The site on this DUF2316 domain-containing protein, from an unclassified Enterococcus, posed a mixed chemical problem. Built largely from loops, it set aromatic and aliphatic side chains among polar groups and stretches of backbone. Covering greasy surface is generally favorable, but any polar group buried along with it loses its water and needs another partner.

The target sequence: MSLTPQEMQATRTSFQENITLLNQSFEEIAQALNTSAAYVQAVANLDAVHIEDPWILKNYLEGQLQHSGKKPIPFTALKGDFHQYWFLDSQRIESGKLERSN

The starting nanobody: QVQLQESGGGLVQAGGSLRLSCAASGSTISTYFMGWYRQAPGKQRELVAVIYKTRTKYADSVKGRFTISRDNAKNTVYLQMDSLRPEDTAVYYCNADKGLYNNATYWGQGTQVTVSS

Here is the predicted structure of the unmutated complex.
Amino acid sequence: MSLTPQEMQATRTSFQENITLLNQSFEEIAQALNTSAAYVQAVANLDAVHIEDPWILKNYLEGQLQHSGKKPIPFTALKGDFHQYWFLDSQRIESGKLERSN
Amino acid sequence: QVQLQESGGGLVQAGGSLRLSCAASGSTISTYFMGWYRQAPGKQRELVAVIYKTRTKYADSVKGRFTISRDNAKNTVYLQMDSLRPEDTAVYYCNADKGLYNNATYWGQGTQVTVSS
Repeated sequence: MSLTPQEMQATRTSFQENITLLNQSFEEIAQALNTSAAYVQAVANLDAVHIEDPWILKNYLEGQLQHSGKKPIPFTALKGDFHQYWFLDSQRIESGKLERSN
Repeated sequence: QVQLQESGGGLVQAGGSLRLSCAASGSTISTYFMGWYRQAPGKQRELVAVIYKTRTKYADSVKGRFTISRDNAKNTVYLQMDSLRPEDTAVYYCNADKGLYNNATYWGQGTQVTVSS
């Protein structure tokens, strides 16, 4: 059920790489996702309050990069259609908002 | 940190029913992935059922016959096993997994279920 330590570290690295490529500040990302800069950093480090939140951040980064004409750096975990994972609340992910740090 | 104690195993005839319980202590399990796994002699441990919040998943071999549930007030997870078959014979283990992004996982000692024909 859990990601391996290698998968977790690869995911943290992918978040760092995509955020750098996008060239937005944590404050800009946080405003877009209706949360705090500190919580964006926590989600990117896989310290999220909600299991869905890394998917929300991933979708945001990929969408922004594609809109900017940049190719997203792929994730090795958090792959596939999030609707197919029985444990994910797809409505939360589809909202595209983190709301709060809670 | 989480301690799990299974009970309710035993010998039952094919077609019968058993209810397994898994009492958790040391932490509340309401935010954990709680599951039942089983291991028959000479086989690898396999998932039987798992519950996260209100969502559940079952192995194909037990769908429609087994039901996982939990009582957060009693900090306890259950496996209702109906229409038991000899191939359900195994040691059943309770599992608590803190989350997809966390390596904290805990196992009970297991309870034997034996289904005679």

Residues are numbered sequentially along each chain, with no antibody numbering scheme. A script chose the mutations and applied each step to the running best, initially the starting nanobody. All structures and outcomes were computed, and none was confirmed by experiment.

## Step 1: N103D

N103D, in the binder's CDR3, performed about level with the starting design in silico. The asparagine had only grazed target L3, P5 and M8, while the aspartate rested against P5 and M8. This peripheral spot seemed to tolerate a negative charge without profiting from it, and the mutation was not kept.

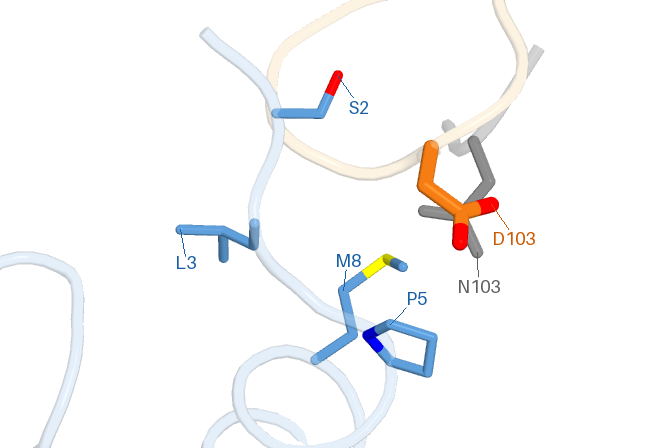
Binder mutation N103D, with the old side chain in gray, the new one in orange and target S2, L3, P5 and M8 in blue. In every panel, a dashed line is a polar contact in that particular model; only those that persist from model to model count as bonds in the text.

## Step 2: Y52F and R55K

The CDR2 pair Y52F and R55K made no appreciable difference in silico and was left behind. F52 retained the tyrosine's contacts with target I51 and W86, though not F87. K55 still lay against target W86 and F87, but lacked the arginine's contact with L88 and its hydrogen bond to the F87 backbone. An aromatic ring and a long cationic side chain apparently preserved enough of the original chemistry.

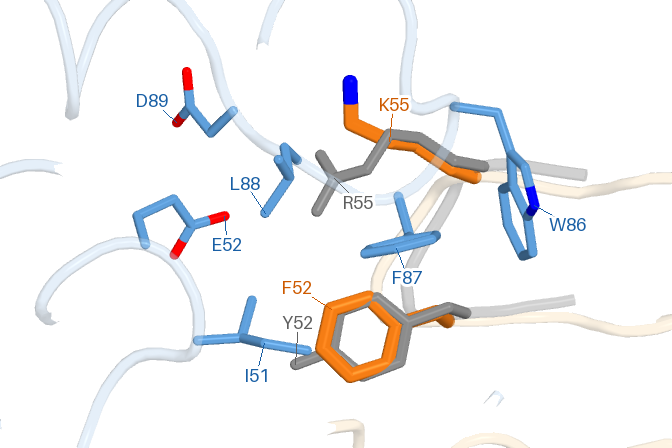
Binder mutations Y52F and R55K near target I51, E52, W86, F87 and L88.

## Step 3: R55I

With R55I in CDR2, the design underperformed badly in silico. The arginine had stretched along target W86, F87 and L88, whereas the mutant could not be placed reliably. Since lysine had been tolerated in the previous pair, the likely problem was that short, branched isoleucine offered neither reach nor positive charge.

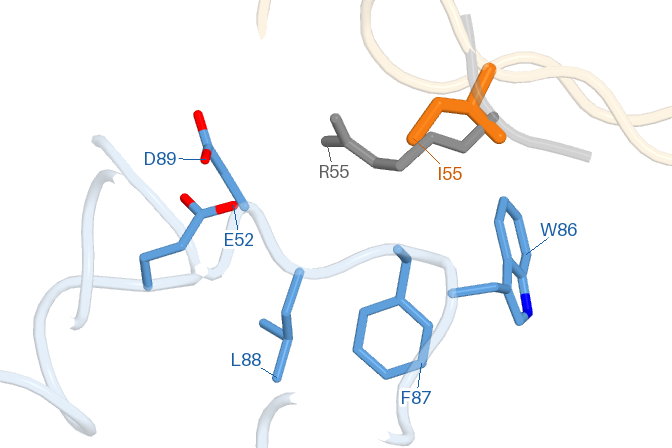
Binder mutation R55I beside target E52, W86, F87, L88 and D89.

## Step 4: Y101M

The CDR3 mutation Y101M underperformed the running best in silico. The tyrosine had nestled among target L3, L46, I51, P54 and L78 and formed a hydrogen bond to the I51 backbone. Methionine gave no trustworthy model of the complex. It is hydrophobic but flexible and a poor hydrogen bonder, so greasiness alone was probably insufficient for this pocket.

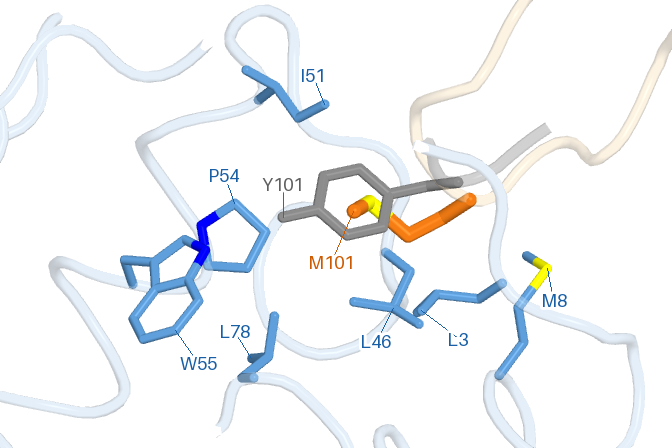
Binder mutation Y101M among target L3, L46, I51, P54 and L78.

## Step 5: F33I and I51V

Combining F33I in CDR1 with I51V in the binder's CDR2 produced a design that underperformed by a wide margin in silico. Binder F33 had covered target M1, I51, W86 and F87, while the binder's own I51 had merely brushed W86. No dependable pose emerged. Loss of the well-connected ring was the likelier cause, although the two mutations were not separated.

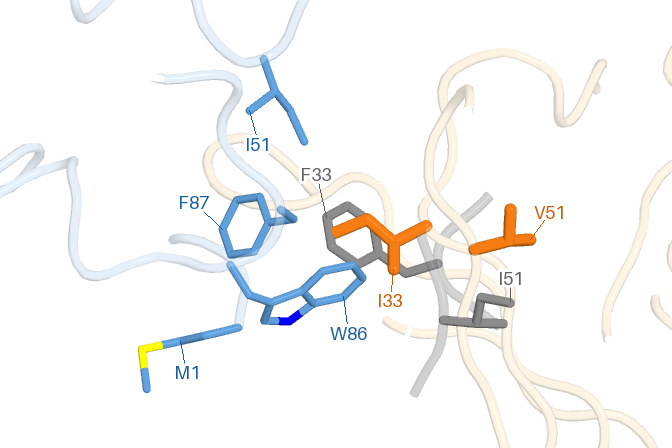
Binder mutations F33I and I51V with target M1, I51, W86 and F87.

## Step 6: Y101W

Y101W put a larger aromatic group into CDR3 and underperformed in silico. The tryptophan still met target L3, L46, I51 and P54, but the contact with L78 and the hydrogen bond to the I51 backbone were gone. The pocket appeared to admit another ring system while preferring the shape and polar tip of tyrosine.

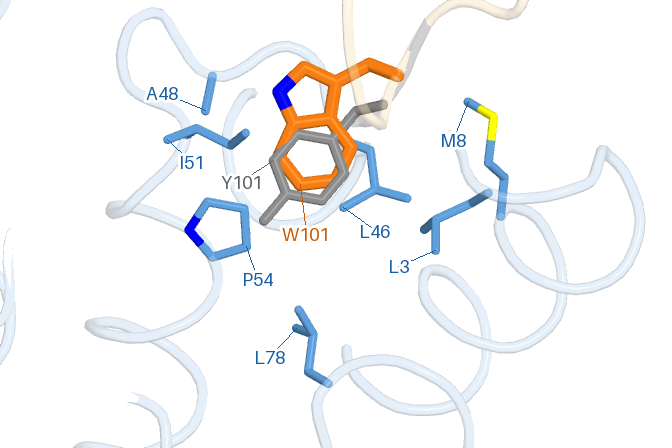
Binder mutation Y101W surrounded by target L3, L46, I51, P54 and L78.

## Step 7: K57H and N103P

Together, K57H in CDR2 and N103P in CDR3 outperformed the starting design in silico, giving a new running best. Histidine leaned on target W86, as lysine had. Proline settled against target M8, where asparagine had only skimmed L3, P5 and M8. Elsewhere, binder F33 lost touch with target I51.

A histidine ring may suit a tryptophan neighbor, and proline may have steadied the loop while offering methionine a nonpolar surface. Neither mutation was tested alone, so the credit belonged to the pair.

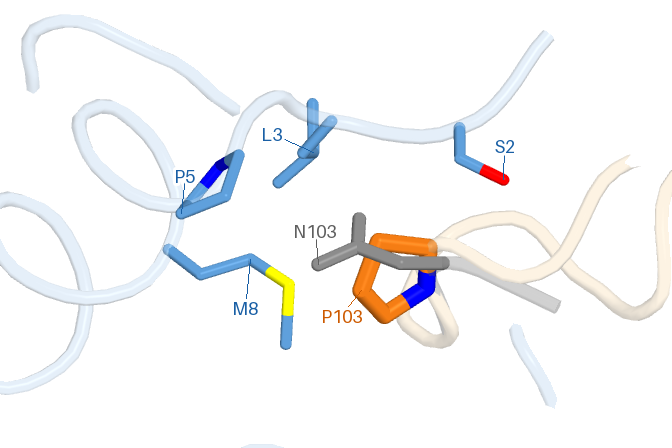
Binder mutation N103P next to target S2, L3, P5 and M8.

## Step 8: T56S and G99V

T56S in CDR2 and G99V in CDR3 jointly underperformed the new running best in silico. Binder position 56 stayed at the fringe of target W86. Valine gained packing against target M1 and S2 but gave up the glycine's backbone hydrogen bond to S2, and binder F33 regained target I51. A branched side chain may have strained the loop, though a cost from T56S could not be excluded.

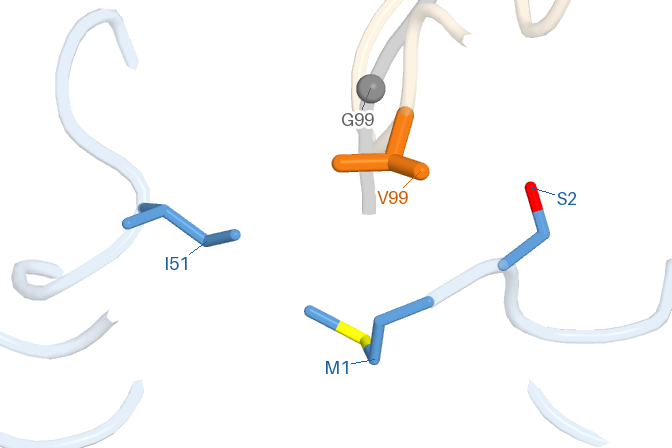
Binder mutation G99V near target M1, S2 and I51.

## Step 9: Y52G

Y52G removed a CDR2 side chain, and the design underperformed severely in silico. The tyrosine had lain against target I51, W86 and F87, and without it the binder's placement became uncertain. Phenylalanine had been tolerated in step 2, which suggested that the ring mattered more than the hydroxyl. Glycine may also have loosened the loop.

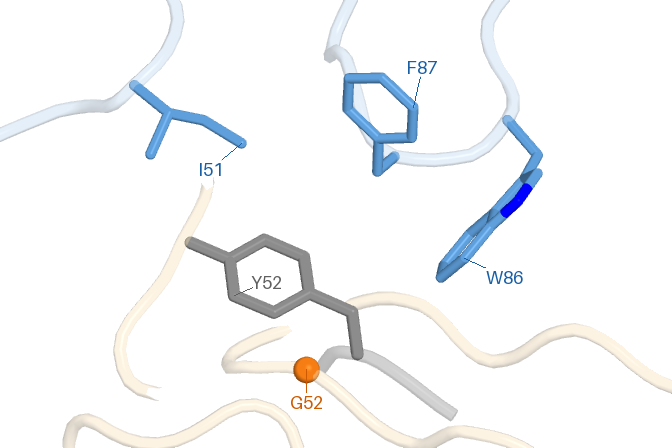
Binder mutation Y52G facing target I51, W86 and F87.

## Step 10: Y52V and Y101L

A design carrying Y52V in CDR2 and Y101L in CDR3 greatly underperformed in silico. Aliphatic side chains replaced both the ring beside target W86 and the ring in the pocket around target L46 and P54, and no reliable complex was predicted. Both positions had already proved sensitive, so either mutation could have contributed.

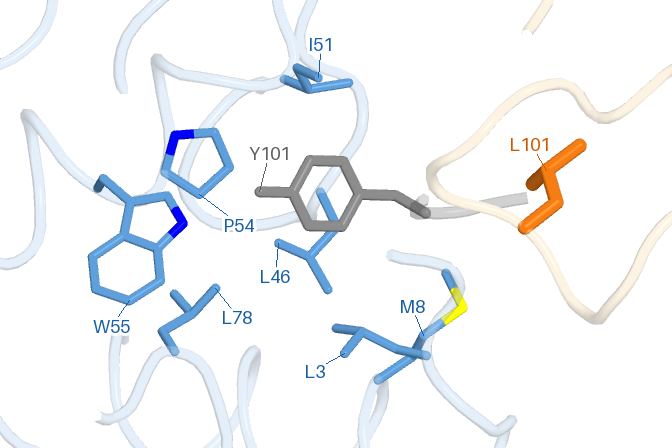
Binder mutation Y101L with target L3, L46, I51, P54 and L78.

## Step 11: F33R

In CDR1, F33R underperformed the running best heavily in silico. The phenylalanine had been in contact with target M1, W86 and F87, but the arginine variant yielded no credible pose to compare. That nonpolar patch presumably offered little to compensate a charged group for leaving water.

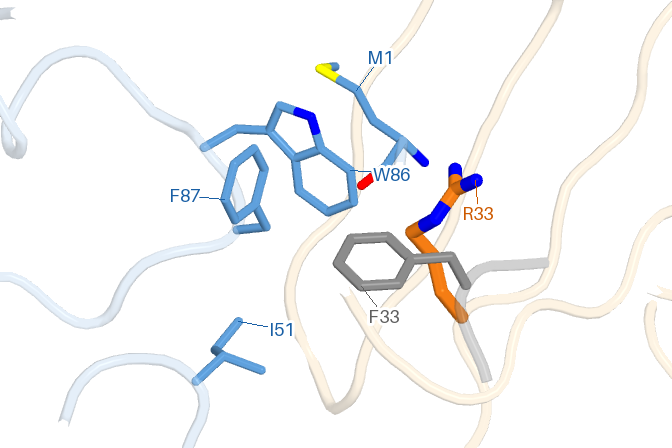
Binder mutation F33R beside target M1, I51, W86 and F87.

## Step 12: L100P

L100P, in CDR3, outperformed the running best in silico and was carried forward with K57H and N103P. By this stage, the leucine's only steady contact had been a backbone-to-backbone hydrogen bond with target L3. Proline preserved that bond and added packing against target I51, which binder F33 also touched again.

Proline cannot donate a backbone hydrogen bond, but its carbonyl can still accept one. Its ring plausibly held the loop in a shape suited to the target's N-terminal segment.

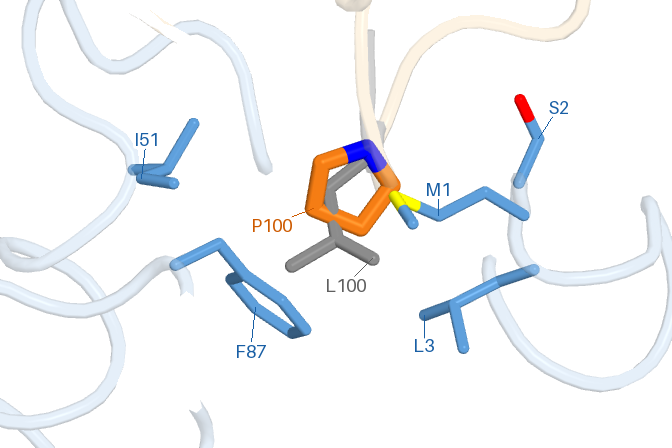
Binder mutation L100P alongside target M1, S2, L3, I51 and F87.

## Step 13: P100G and Y101V

The neighboring CDR3 mutations P100G and Y101V underperformed sharply in silico. Proline had contacted target L3 and I51, and tyrosine had occupied the adjacent pocket. The double mutant could not be positioned with confidence. A floppier backbone and an underfilled pocket were both reasonable explanations, and this step could not distinguish them.

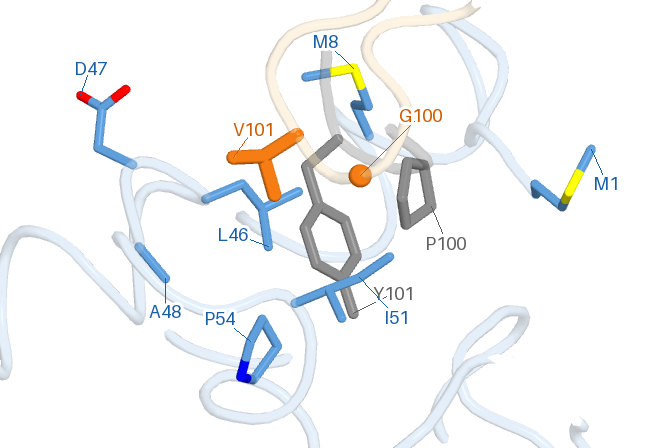
Binder mutations P100G and Y101V near target M1, M8, L46, I51 and P54.

## Step 14: Y101S

On its own, the CDR3 mutation Y101S underperformed by a large margin in silico. No convincing pose remained to compare with the tyrosine's fit among target L3, L46, I51, P54 and L78. Serine kept a hydroxyl, but probably could neither fill that space nor reach the I51 backbone.

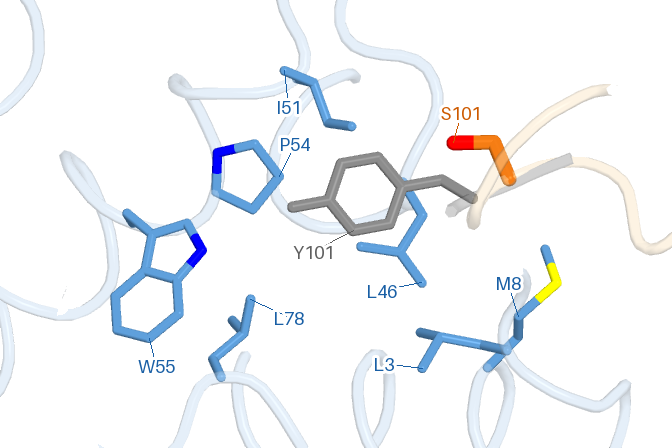
Binder mutation Y101S amid target L3, L46, I51, P54 and L78.

## Step 15: T28S and K98G

With T28S in CDR1 and K98G in CDR3, the design outperformed the running best in silico and took its place. Neither position held a consistent contact with the target before or after. Hydrogen bonds to target S2 did shift: those from binder D97 and the backbones of G99 and N102 disappeared, while the P100 backbone gained one.

The contacts did not explain the improvement. Glycine might have let CDR3 relax, but its effect was not isolated from that of T28S.

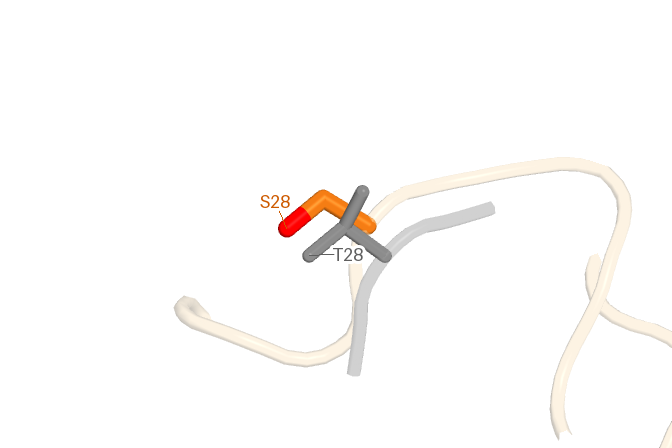
Binder mutation T28S, with no target residue close enough to be drawn.

## Step 16: Y52H and Y101L

Pairing Y52H in CDR2 with Y101L in CDR3 made the design underperform drastically in silico. Histidine kept target W86 but lost I51. Leucine reached target L46, I51 and P54, but missed L3, L78 and the hydrogen bond to the I51 backbone.

Binder R55 also lost a salt bridge with target E52, present in the running best, and its hydrogen bond to the F87 backbone. Binder P100 picked up target F87 but let go of S2. The smaller side chains seemed, between them, to unsettle the wider interface.

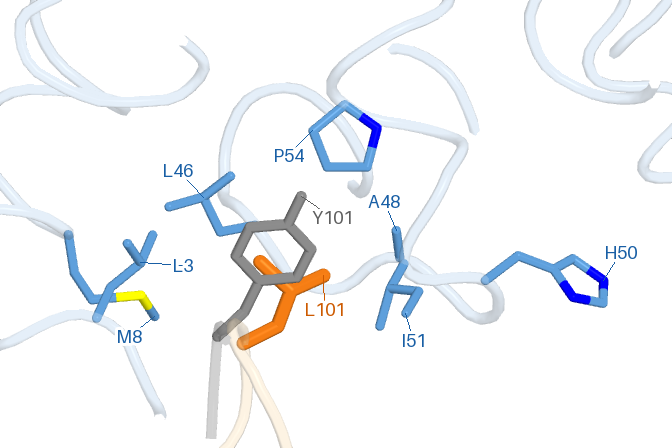
Binder mutation Y101L near target L3, L46, H50, I51 and P54.

## Step 17: F33Y and T56I

F33Y in CDR1, together with T56I in CDR2, strongly underperformed in silico. Y33 held on to target M1 and I51 but not W86 or F87, and I56 lacked even the threonine's faint contact with W86. Binder Y52 came away from target I51 and W86, and binder R55 from W86, although P100 gained target F87. The pattern suggested that the pair had disrupted packing around the target's tryptophan.

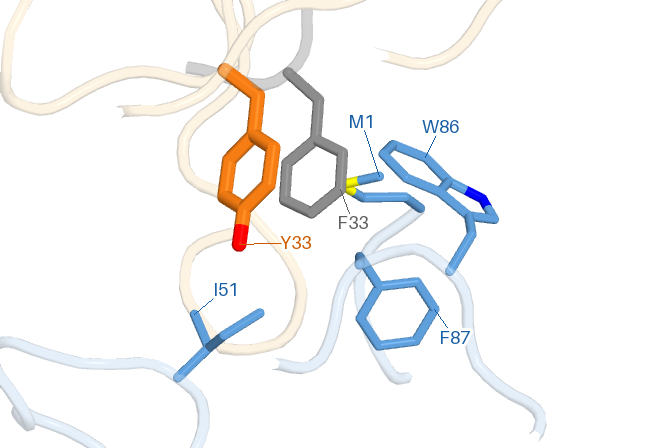
Binder mutation F33Y with target M1, I51, W86 and F87.

## Step 18: F33Y

Made alone, the CDR1 mutation F33Y also underperformed greatly in silico. Tyrosine retained target M1, W86 and F87 but lost I51, and the binder's P100 backbone no longer bonded to target S2. An added hydroxyl was thus enough for a large setback without T56I, perhaps because this nonpolar patch had neither room nor a partner for it.

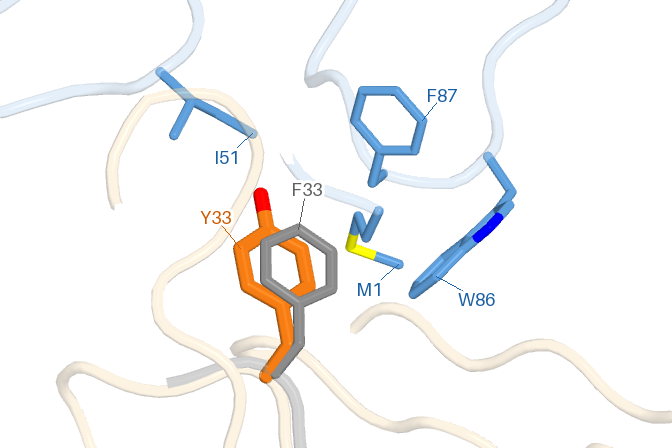
Binder mutation F33Y shown against target M1, I51, W86 and F87.

## What the predictions favored

The best design overall came from step 15 and carried T28S, K57H, K98G, L100P and N103P. It far outperformed the starting nanobody in silico, and its interface was predicted with confidence.

Its sequence: QVQLQESGGGLVQAGGSLRLSCAASGSSISTYFMGWYRQAPGKQRELVAVIYKTRTHYADSVKGRFTISRDNAKNTVYLQMDSLRPEDTAVYYCNADGGPYNPATYWGQGTQVTVSS

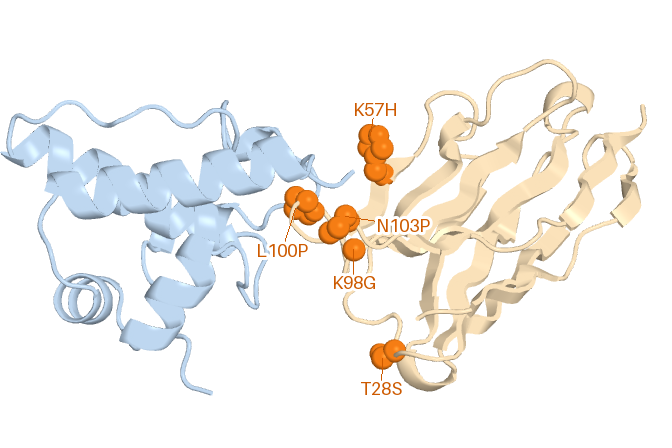
The whole final complex, with the target in pale blue, the binder in pale orange and side chains that differ from the start as orange spheres.

Much of the modelled interface rested on binder side chains that were there from the beginning. At position 33, the predictions favored phenylalanine against target M1, I51, W86 and F87. At 101, they favored tyrosine, which both occupied the hydrophobic pocket and hydrogen-bonded to the target's I51 backbone. Position 52 appeared to need a tyrosine or phenylalanine ring beside target I51 and W86, and position 55 a long, positive side chain, with arginine reaching target E52 and the F87 backbone. Binder V50 and H57 added cover over target W86.

Along the target's N-terminus, where binder D97 bonded to the M1 backbone, the predictions favored proline at 100, with backbone hydrogen bonds to target S2 and L3. That was the only gain traced to a single mutation; H57 with P103, and S28 with G98, were supported only as pairs.

The changes to avoid, by these predictions, were a hydroxyl or positive charge at 33, loss of the ring at 52, a short branched residue at 55, and every tested replacement for Y101, whether smaller or larger. Overall, they favored keeping those anchors and adjusting the loop residues around them.